# Side-chain changes in a minibinder against an ArsR family regulator

A surface that mixes charged groups with exposed nonpolar ones poses a chemical problem: a binder must cover the nonpolar atoms without stranding the charges away from water. The site studied here, on a putative ArsR family transcriptional regulator from Rhodospirillales, was such a surface.

Target sequence: MEYEPTDLFAVLADLTRLRCLTLLAKEPSLCVCHLVDAMREPQPKLSKHLGVLREMGLVADERKAQWVHYSLKTDLPAWVRAALDAAFEGTNKQQPYADDAKRLKARLSPSCDKAA

Starting minibinder (94 residues): DEDLEEYYYIISLELSRIALFYYENEDEEEVMKKLEKFRKKYGLSEDVLKELYKIFMEYMYEVMENEEEYSDEEIDEEAEKRFEEVKEILEKNQ

Modelled complex:
Amino acid sequence: MEYEPTDLFAVLADLTRLRCLTLLAKEPSLCVCHLVDAMREPQPKLSKHLGVLREMGLVADERKAQWVHYSLKTDLPAWVRAALDAAFEGTNKQQPYADDAKRLKARLSPSCDKAA
Amino acid sequence: DEDLEEYYYIISLELSRIALFYYENEDEEEVMKKLEKFRKKYGLSEDVLKELYKIFMEYMYEVMENEEEYSDEEIDEEAEKRFEEVKEILEKNQ
């Protein structure tokens, strides 16, 4: 996949997409329901933005049993990965990203898994 | 008051999850099991459940089938309208 730099940065310059990417960086994969629970955004909005990320070649999707799961692609060019890592240094301690991460962690705990 | 809003939000979130499951799987038997567990969990009548679920299914298919026609702001507006409908239904039947 060839990554045109202005297209990459345009994709990253969206709050919803950057929130999704930040959460996807924390786990091997997540279903859209994990993202909805963490971000508290409407599911169709997240599905739209996950589609943009998939088309850009930043995430992959896979159906696992009853749910579609998303993950960051592992075969990214080094400069693309470096750009993502720099972005995550910026997001991981700021809002809304910090609250997203807190809610994700709570959602993935064993007791929360039974509630879902 | 704020606790009640959070309660209605959690109910809406769980319904959205069940509607998404049906959209992705079209497994009506499993959806009916999930809806019955949900109904009992929140003490809802069957009629209230049907009304709420219809709201979420109609919204899910409208936006998901036409996502290119909806801006983020329009999706947020539709979600807020749906949430207000849920609150009205639950308050009327409390």
């Amino acid at each position: 996949m060839e990554y045109e730099p202005t297209d990459l940065f345009a994709v990253l310059a969206d709050l919803t997409r950057l929130r999704c990417l930040t959460l996807l960086a924390k786990e091997p994969s997540l279903c859209v329901c994990h993202l909805v629970d963490a971000m508290r955004e409407p599911q169709p909005k997240l599905s739209k933005h996950l589609g943009v990320l998939r088309e850009m070649g930043l995430v992959a999707d896979e159906r696992k049993a009853q749910w579609v799961h998303y993950s960051l692609k592992t075969d990214l060019p080094a400069w693309v990965r470096a750009a993502l890592d720099a972005a995550f240094e910026g997001t991981n301690k700021q809002q809304p990203y910090a609250d997203d991460a807190k809610r994700l962690k709570a959602r993935l705990s064993p007791s929360c898994d039974k509630a879902a | 008051d704020e606790d009640l809003e959070e309660y209605y939000y959690i109910i809406s979130l769980e319904l959205s999850r069940i509607a998404l499951f049906y959209y992705e799987n079209e497994d009506e038997e499993e959806v009916m099991k999930k809806l019955e567990k949900f109904r009992k969990k929140y003490g809802l009548s069957e009629d209230v459940l049907k009304e709420l679920y219809k709201i979420f299914m109609e919204y899910m298919y409208e936006v998901m089938e036409n996502e290119e026609e909806y801006s983020d702001e329009e999706i947020d507006e539709e979600a807020e309208k749906r949430f207000e409908e849920v609150k009205e239904i639950l308050e009327k039947n409390q």

All structures were modelled, and every change in binding was judged by computation rather than measured at the bench. Each variant was compared with the parent, the best design up to that point. Mutations always refer to the binder.

## Helices 1 and 3, facing target Trp67 and Pro44

The F21V mutation shortened a helix 1 phenylalanine that rested against target Gln66 and Trp67. The variant underperformed in silico and was discarded. It could not be placed reliably on the target, so its contacts were unknown. Valine may be too short to reach the tryptophan, and its β-branch suits helices less well.

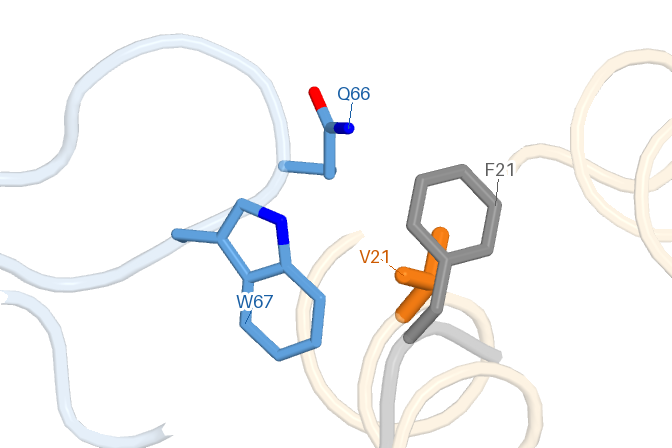
F21V beside target Gln66 and Trp67, with the old side chain gray, the new one orange and target residues blue. These views use one predicted model apiece and draw its polar contacts as dashes; only those that persist from model to model count as bonds in the text.

S16E and E67I were made together. Binder Ser16 had no persistent contact, and Glu67, in helix 3, only grazed target Lys48. The pair gave a predicted gain and became the parent. Glu16 lay along target Gln43 and hydrogen-bonded to its backbone, while Ile67 and binder Met60 both met target Pro44, with Ile67 also against Lys48. Either the hydrogen bond or the added nonpolar contact could have been responsible.

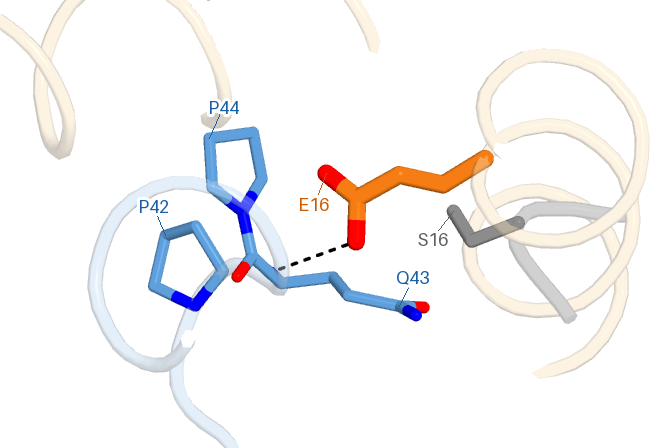
S16E with target Pro42, Gln43 and Pro44.

Another variant combined Y59L, I67V and D72N. Binder Tyr59 and Ile67 had touched target Pro44, and Ile67 also Lys48. Asp72, in helix 4, had contacted target Lys45, formed a salt bridge with Lys48 and hydrogen-bonded to His49, despite the like charge of nearby target Asp14. A large predicted loss followed, and the parent was retained. No dependable binding mode emerged. Smaller side chains and a lost charge were both plausible causes.

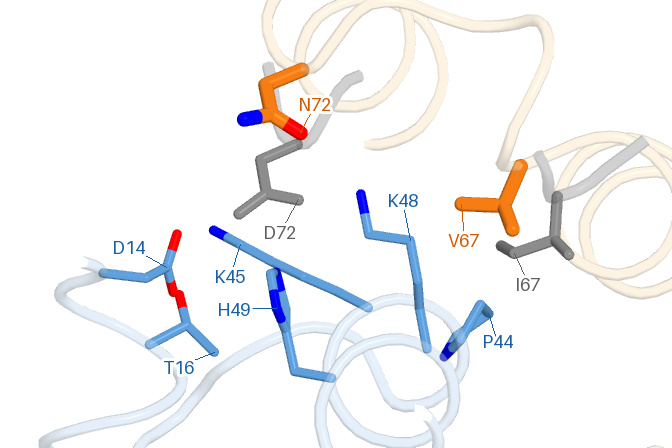
D72N and I67V, overlaid on the parent's pose, near target Pro44, Lys45, Lys48 and His49.

## Contacts with target Gln66, Trp67 and Lys48

K34L replaced a helix 2 lysine that brushed target Gln66 and Trp67. It was computed to be favorable and was carried forward. Leu34 made only marginal contact with Gln66, so the contacts did not explain the gain. Leucine may have supported the binder's own fold.

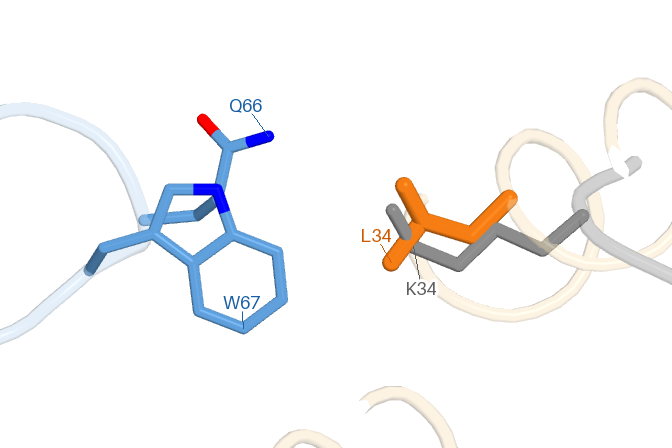
K34L near target Gln66 and Trp67.

I67K put a positive charge where the parent's isoleucine leaned on target Lys48. This mutation was expected to hurt considerably and was dropped. Lys67 contacted target Ser47 and Lys48, and a few contacts appeared elsewhere, including a hydrogen bond from binder Asn25 to the target Gln66 backbone. Repulsion between the two lysines probably outweighed these additions.

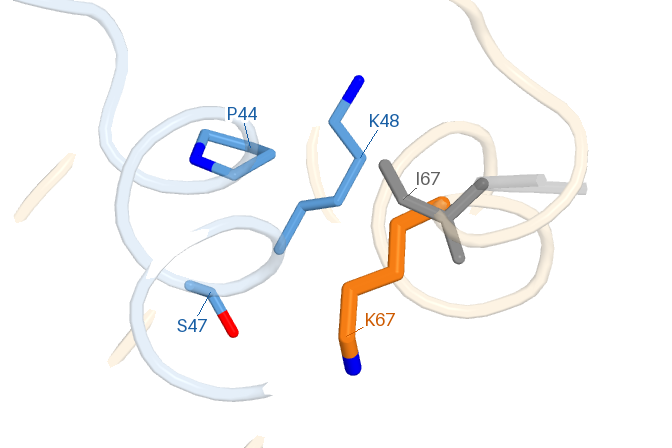
I67K with target Pro44, Ser47 and Lys48.

In helix 4, I75V trimmed a side chain that touched target Pro42 and Lys45. The result was a predicted loss, so isoleucine stayed. Val75 reached the same two residues, leaving no clear explanation, although one less carbon may have loosened the fit.

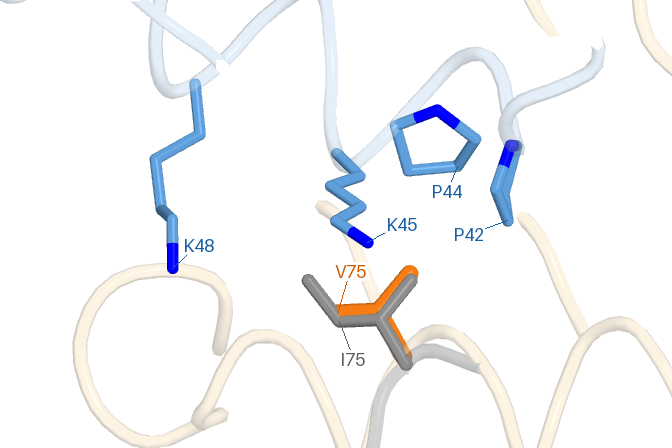
I75V among target Pro42, Pro44, Lys45 and Lys48.

F21Y added a hydroxyl to binder Phe21, which in this parent contacted target Gln66. Predicted binding was essentially unchanged, and phenylalanine was kept. Tyr21 touched both Gln66 and Trp67. Unlike valine, tyrosine preserved the reach of the original ring, which may explain its tolerance.

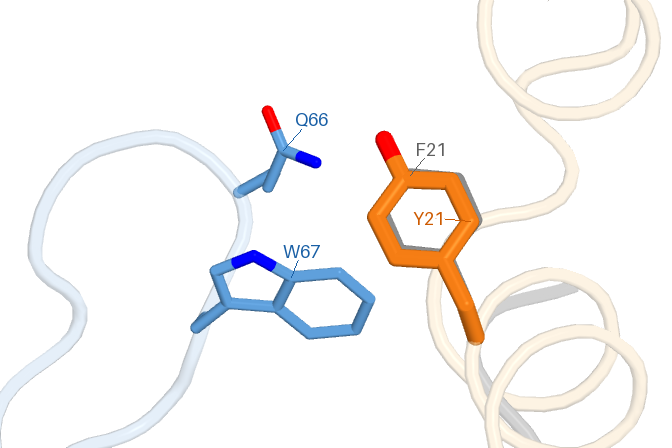
F21Y beside target Gln66 and Trp67.

## The target segment from Val36 to His49

L20M changed a helix 1 leucine that lay against target Gln43. The variant outperformed the parent in silico and replaced it. Met20 kept that contact and also reached target Pro44, probably because its longer, flexible chain could extend to the nonpolar proline ring.

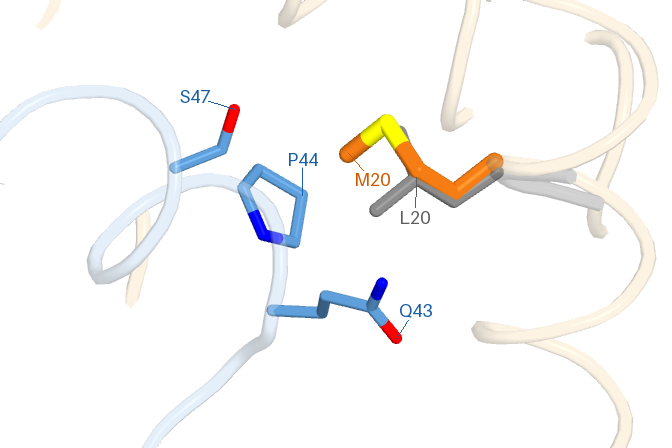
L20M with target Gln43, Pro44 and Ser47.

Y9D and M64F altered binder residues that touched target Arg40 and Pro44, respectively. Together they were computed to be strongly unfavorable and were not kept. Asp9 made no lasting contact, despite having the opposite charge to Arg40. Phe64 met target Pro44 and Ser47, but binder Met60 and Val63 lost Pro44, and Ile75 lost target Pro42. The rigid ring may have crowded its neighbors, though the loss of Tyr9 could also have mattered.

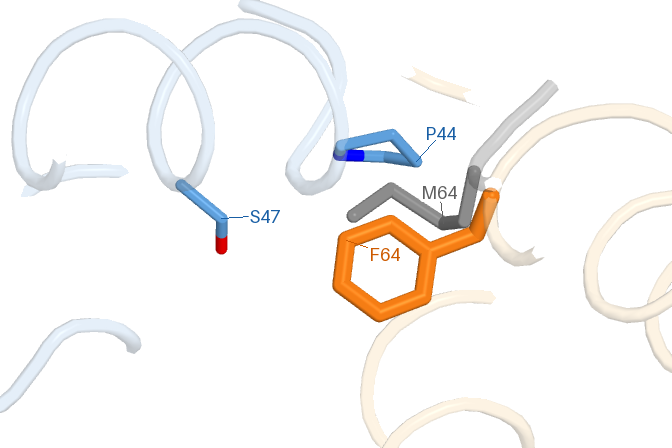
M64F beside target Pro44 and Ser47.

E24G, D72S and I75V were introduced at once. Binder Glu24 had skimmed target Val68, Asp72 had engaged Lys45, Lys48 and His49, and Ile75 had touched Pro42 and Lys45. The variant underperformed badly in silico and was set aside. The binder shifted: Gly24 had no stable partner, Ser72 retained only His49, and Val75 lay against Lys45 and Lys48. Binder Met20 also lost target Pro44. The missing salt bridge likely contributed, but I75V was already unfavorable alone, and glycine can weaken a helix.

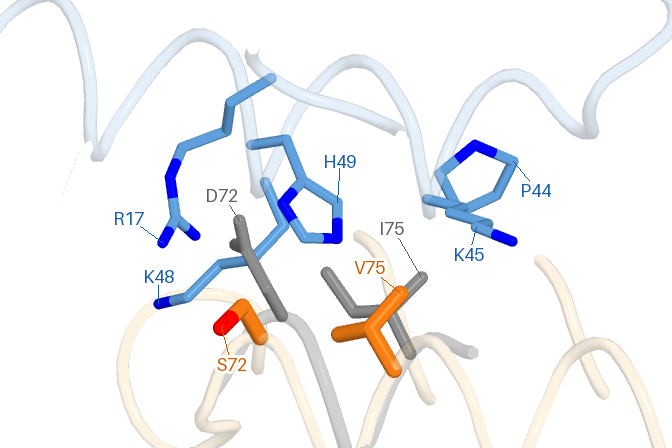
D72S and I75V, with the parent overlaid on the variant's pose, near target Lys45, Lys48 and His49.

L13K and E16K placed two lysines in helix 1. Binder Leu13 had touched target Val36, while Glu16 had contacted Pro42 and hydrogen-bonded to the Gln43 backbone. The predicted loss was large, and the parent stood. Lys13 kept Val36 and formed a salt bridge with target Asp37, and binder Glu24 paired with target Arg63, but Lys16 held no contact. The new ion pairs apparently did not offset the damage, which may have come from losing the backbone hydrogen bond.

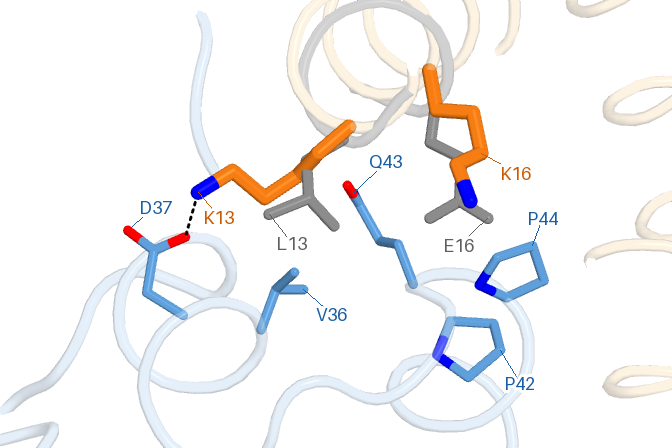
L13K and E16K with target Val36, Asp37, Pro42, Gln43 and Pro44.

Y70F removed the hydroxyl from a binder loop residue linked to target Lys48 by a backbone hydrogen bond. The mutation was neutral in silico and was not adopted. The bond persisted with Phe70, as expected for an interaction that did not use the hydroxyl.

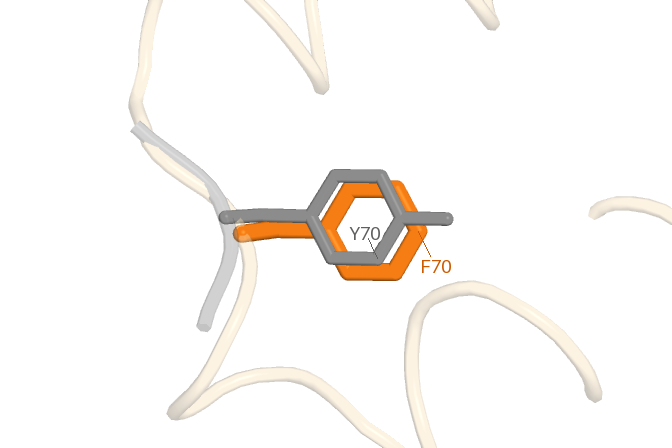
Y70F, with no target residue close enough to be drawn.

E16K, M20L and D72S changed the binder residues facing target Pro42 and Gln43, Gln43 and Pro44, and Lys45, Lys48 and His49, respectively. The combination was expected to hurt severely and was rejected. Its position on the target was uncertain. Reversing the favorable L20M probably added to the cost of removing two carboxylates, but the effects could not be separated.

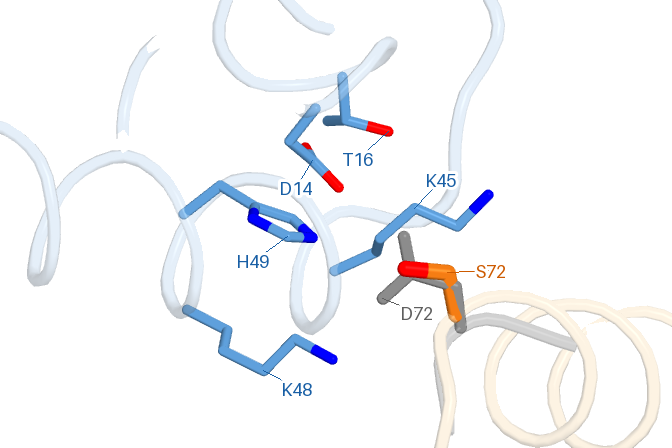
D72S, overlaid on the parent's pose, near target Asp14, Lys45, Lys48 and His49.

## The interface rim and the binder's surface

L13V, E30K and E91R formed one variant. Binder Leu13 had contacted target Val36, Glu30 had grazed Gln66, and Glu91 had no regular partner. The set produced a predicted gain and became the parent. Val13 only brushed target Val36 and Asp37, Lys30 and Arg91 made no consistent contacts, and binder Glu16 gained target Pro44. A small repositioning or the binder's reduced negative charge may have helped, but no single mutation could be credited.

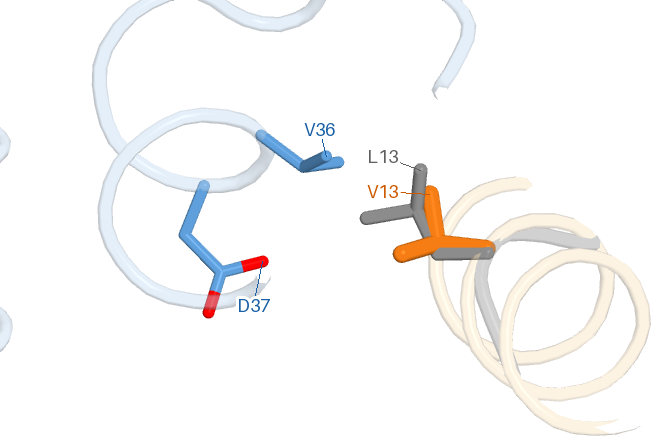
L13V near target Val36 and Asp37.

E77K reversed a helix 4 charge that had no sustained contact with the target. It made no appreciable computed difference and was left out. Lys77 likewise found no partner, suggesting that added positive charge was not useful everywhere.

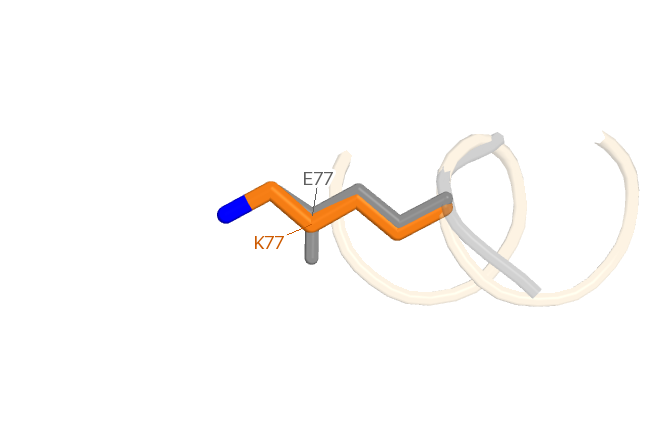
E77K, with no target residue close enough to be drawn.

F21M, Y70F and E80R were combined. Binder Phe21 had touched target Gln66 and Trp67, Tyr70 had its backbone hydrogen bond with Lys48, and Glu80 had no partner. The variant matched the parent in silico and was not retained. Met21 kept Trp67, Phe70 kept its bond, Arg80 stayed unengaged, and binder Ile75 lost target Pro42. Barring compensation among the mutations, position 21 appeared to need reach more than an aromatic ring.

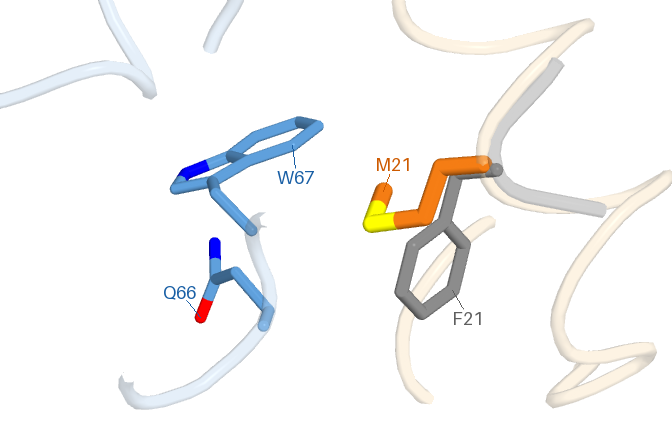
F21M beside target Gln66 and Trp67.

## What the predictions favored

The best design carried L13V, S16E, L20M, E30K, K34L, E67I and E91R. It far outperformed the starting design in silico, and its interface was modelled with confidence.

Final sequence: DEDLEEYYYIISVELERIAMFYYENEDEEKVMKLLEKFRKKYGLSEDVLKELYKIFMEYMYEVMENIEEYSDEEIDEEAEKRFEEVKEILRKNQ

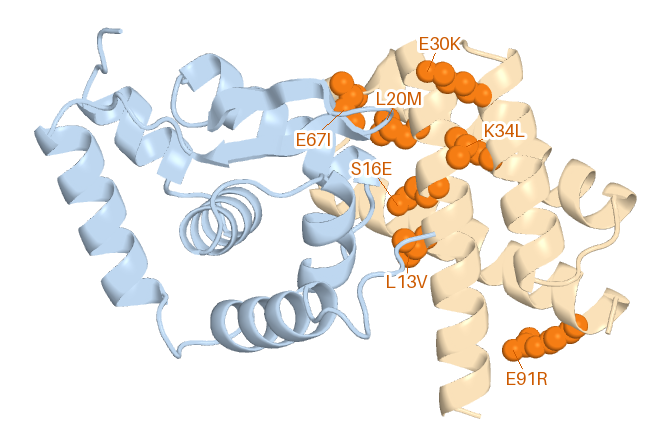
The final complex, with the target pale blue, the binder pale orange and side chains that differ from the start as orange spheres.

The predictions favored nonpolar coverage of target Pro44 by binder Met20, Tyr59, Met60, Val63 and Met64, with methionine preferred to leucine at position 20. Isoleucine suited positions 67 and 75, against target Lys48 and Pro42. Near target Trp67, they favored a long or aromatic side chain at position 21 and leucine at 34.

Polar contacts surrounded this patch. Binder Glu16 hydrogen-bonded to the target Gln43 backbone, and Asp72 engaged target Lys48 and His49. Every variant that removed either carboxylate had a large predicted loss, though always alongside other mutations. Salt bridges from binder Glu6, Arg17 and Asp76 to target Arg40, Asp37 and Lys45 were present but untested.

The predictions argued most directly against lysine at binder position 67 and valine at 21 or 75. Less certainly, they disfavored phenylalanine at 64, aspartate at 9, and any replacement that gave up the acidic side chains at 16 and 72.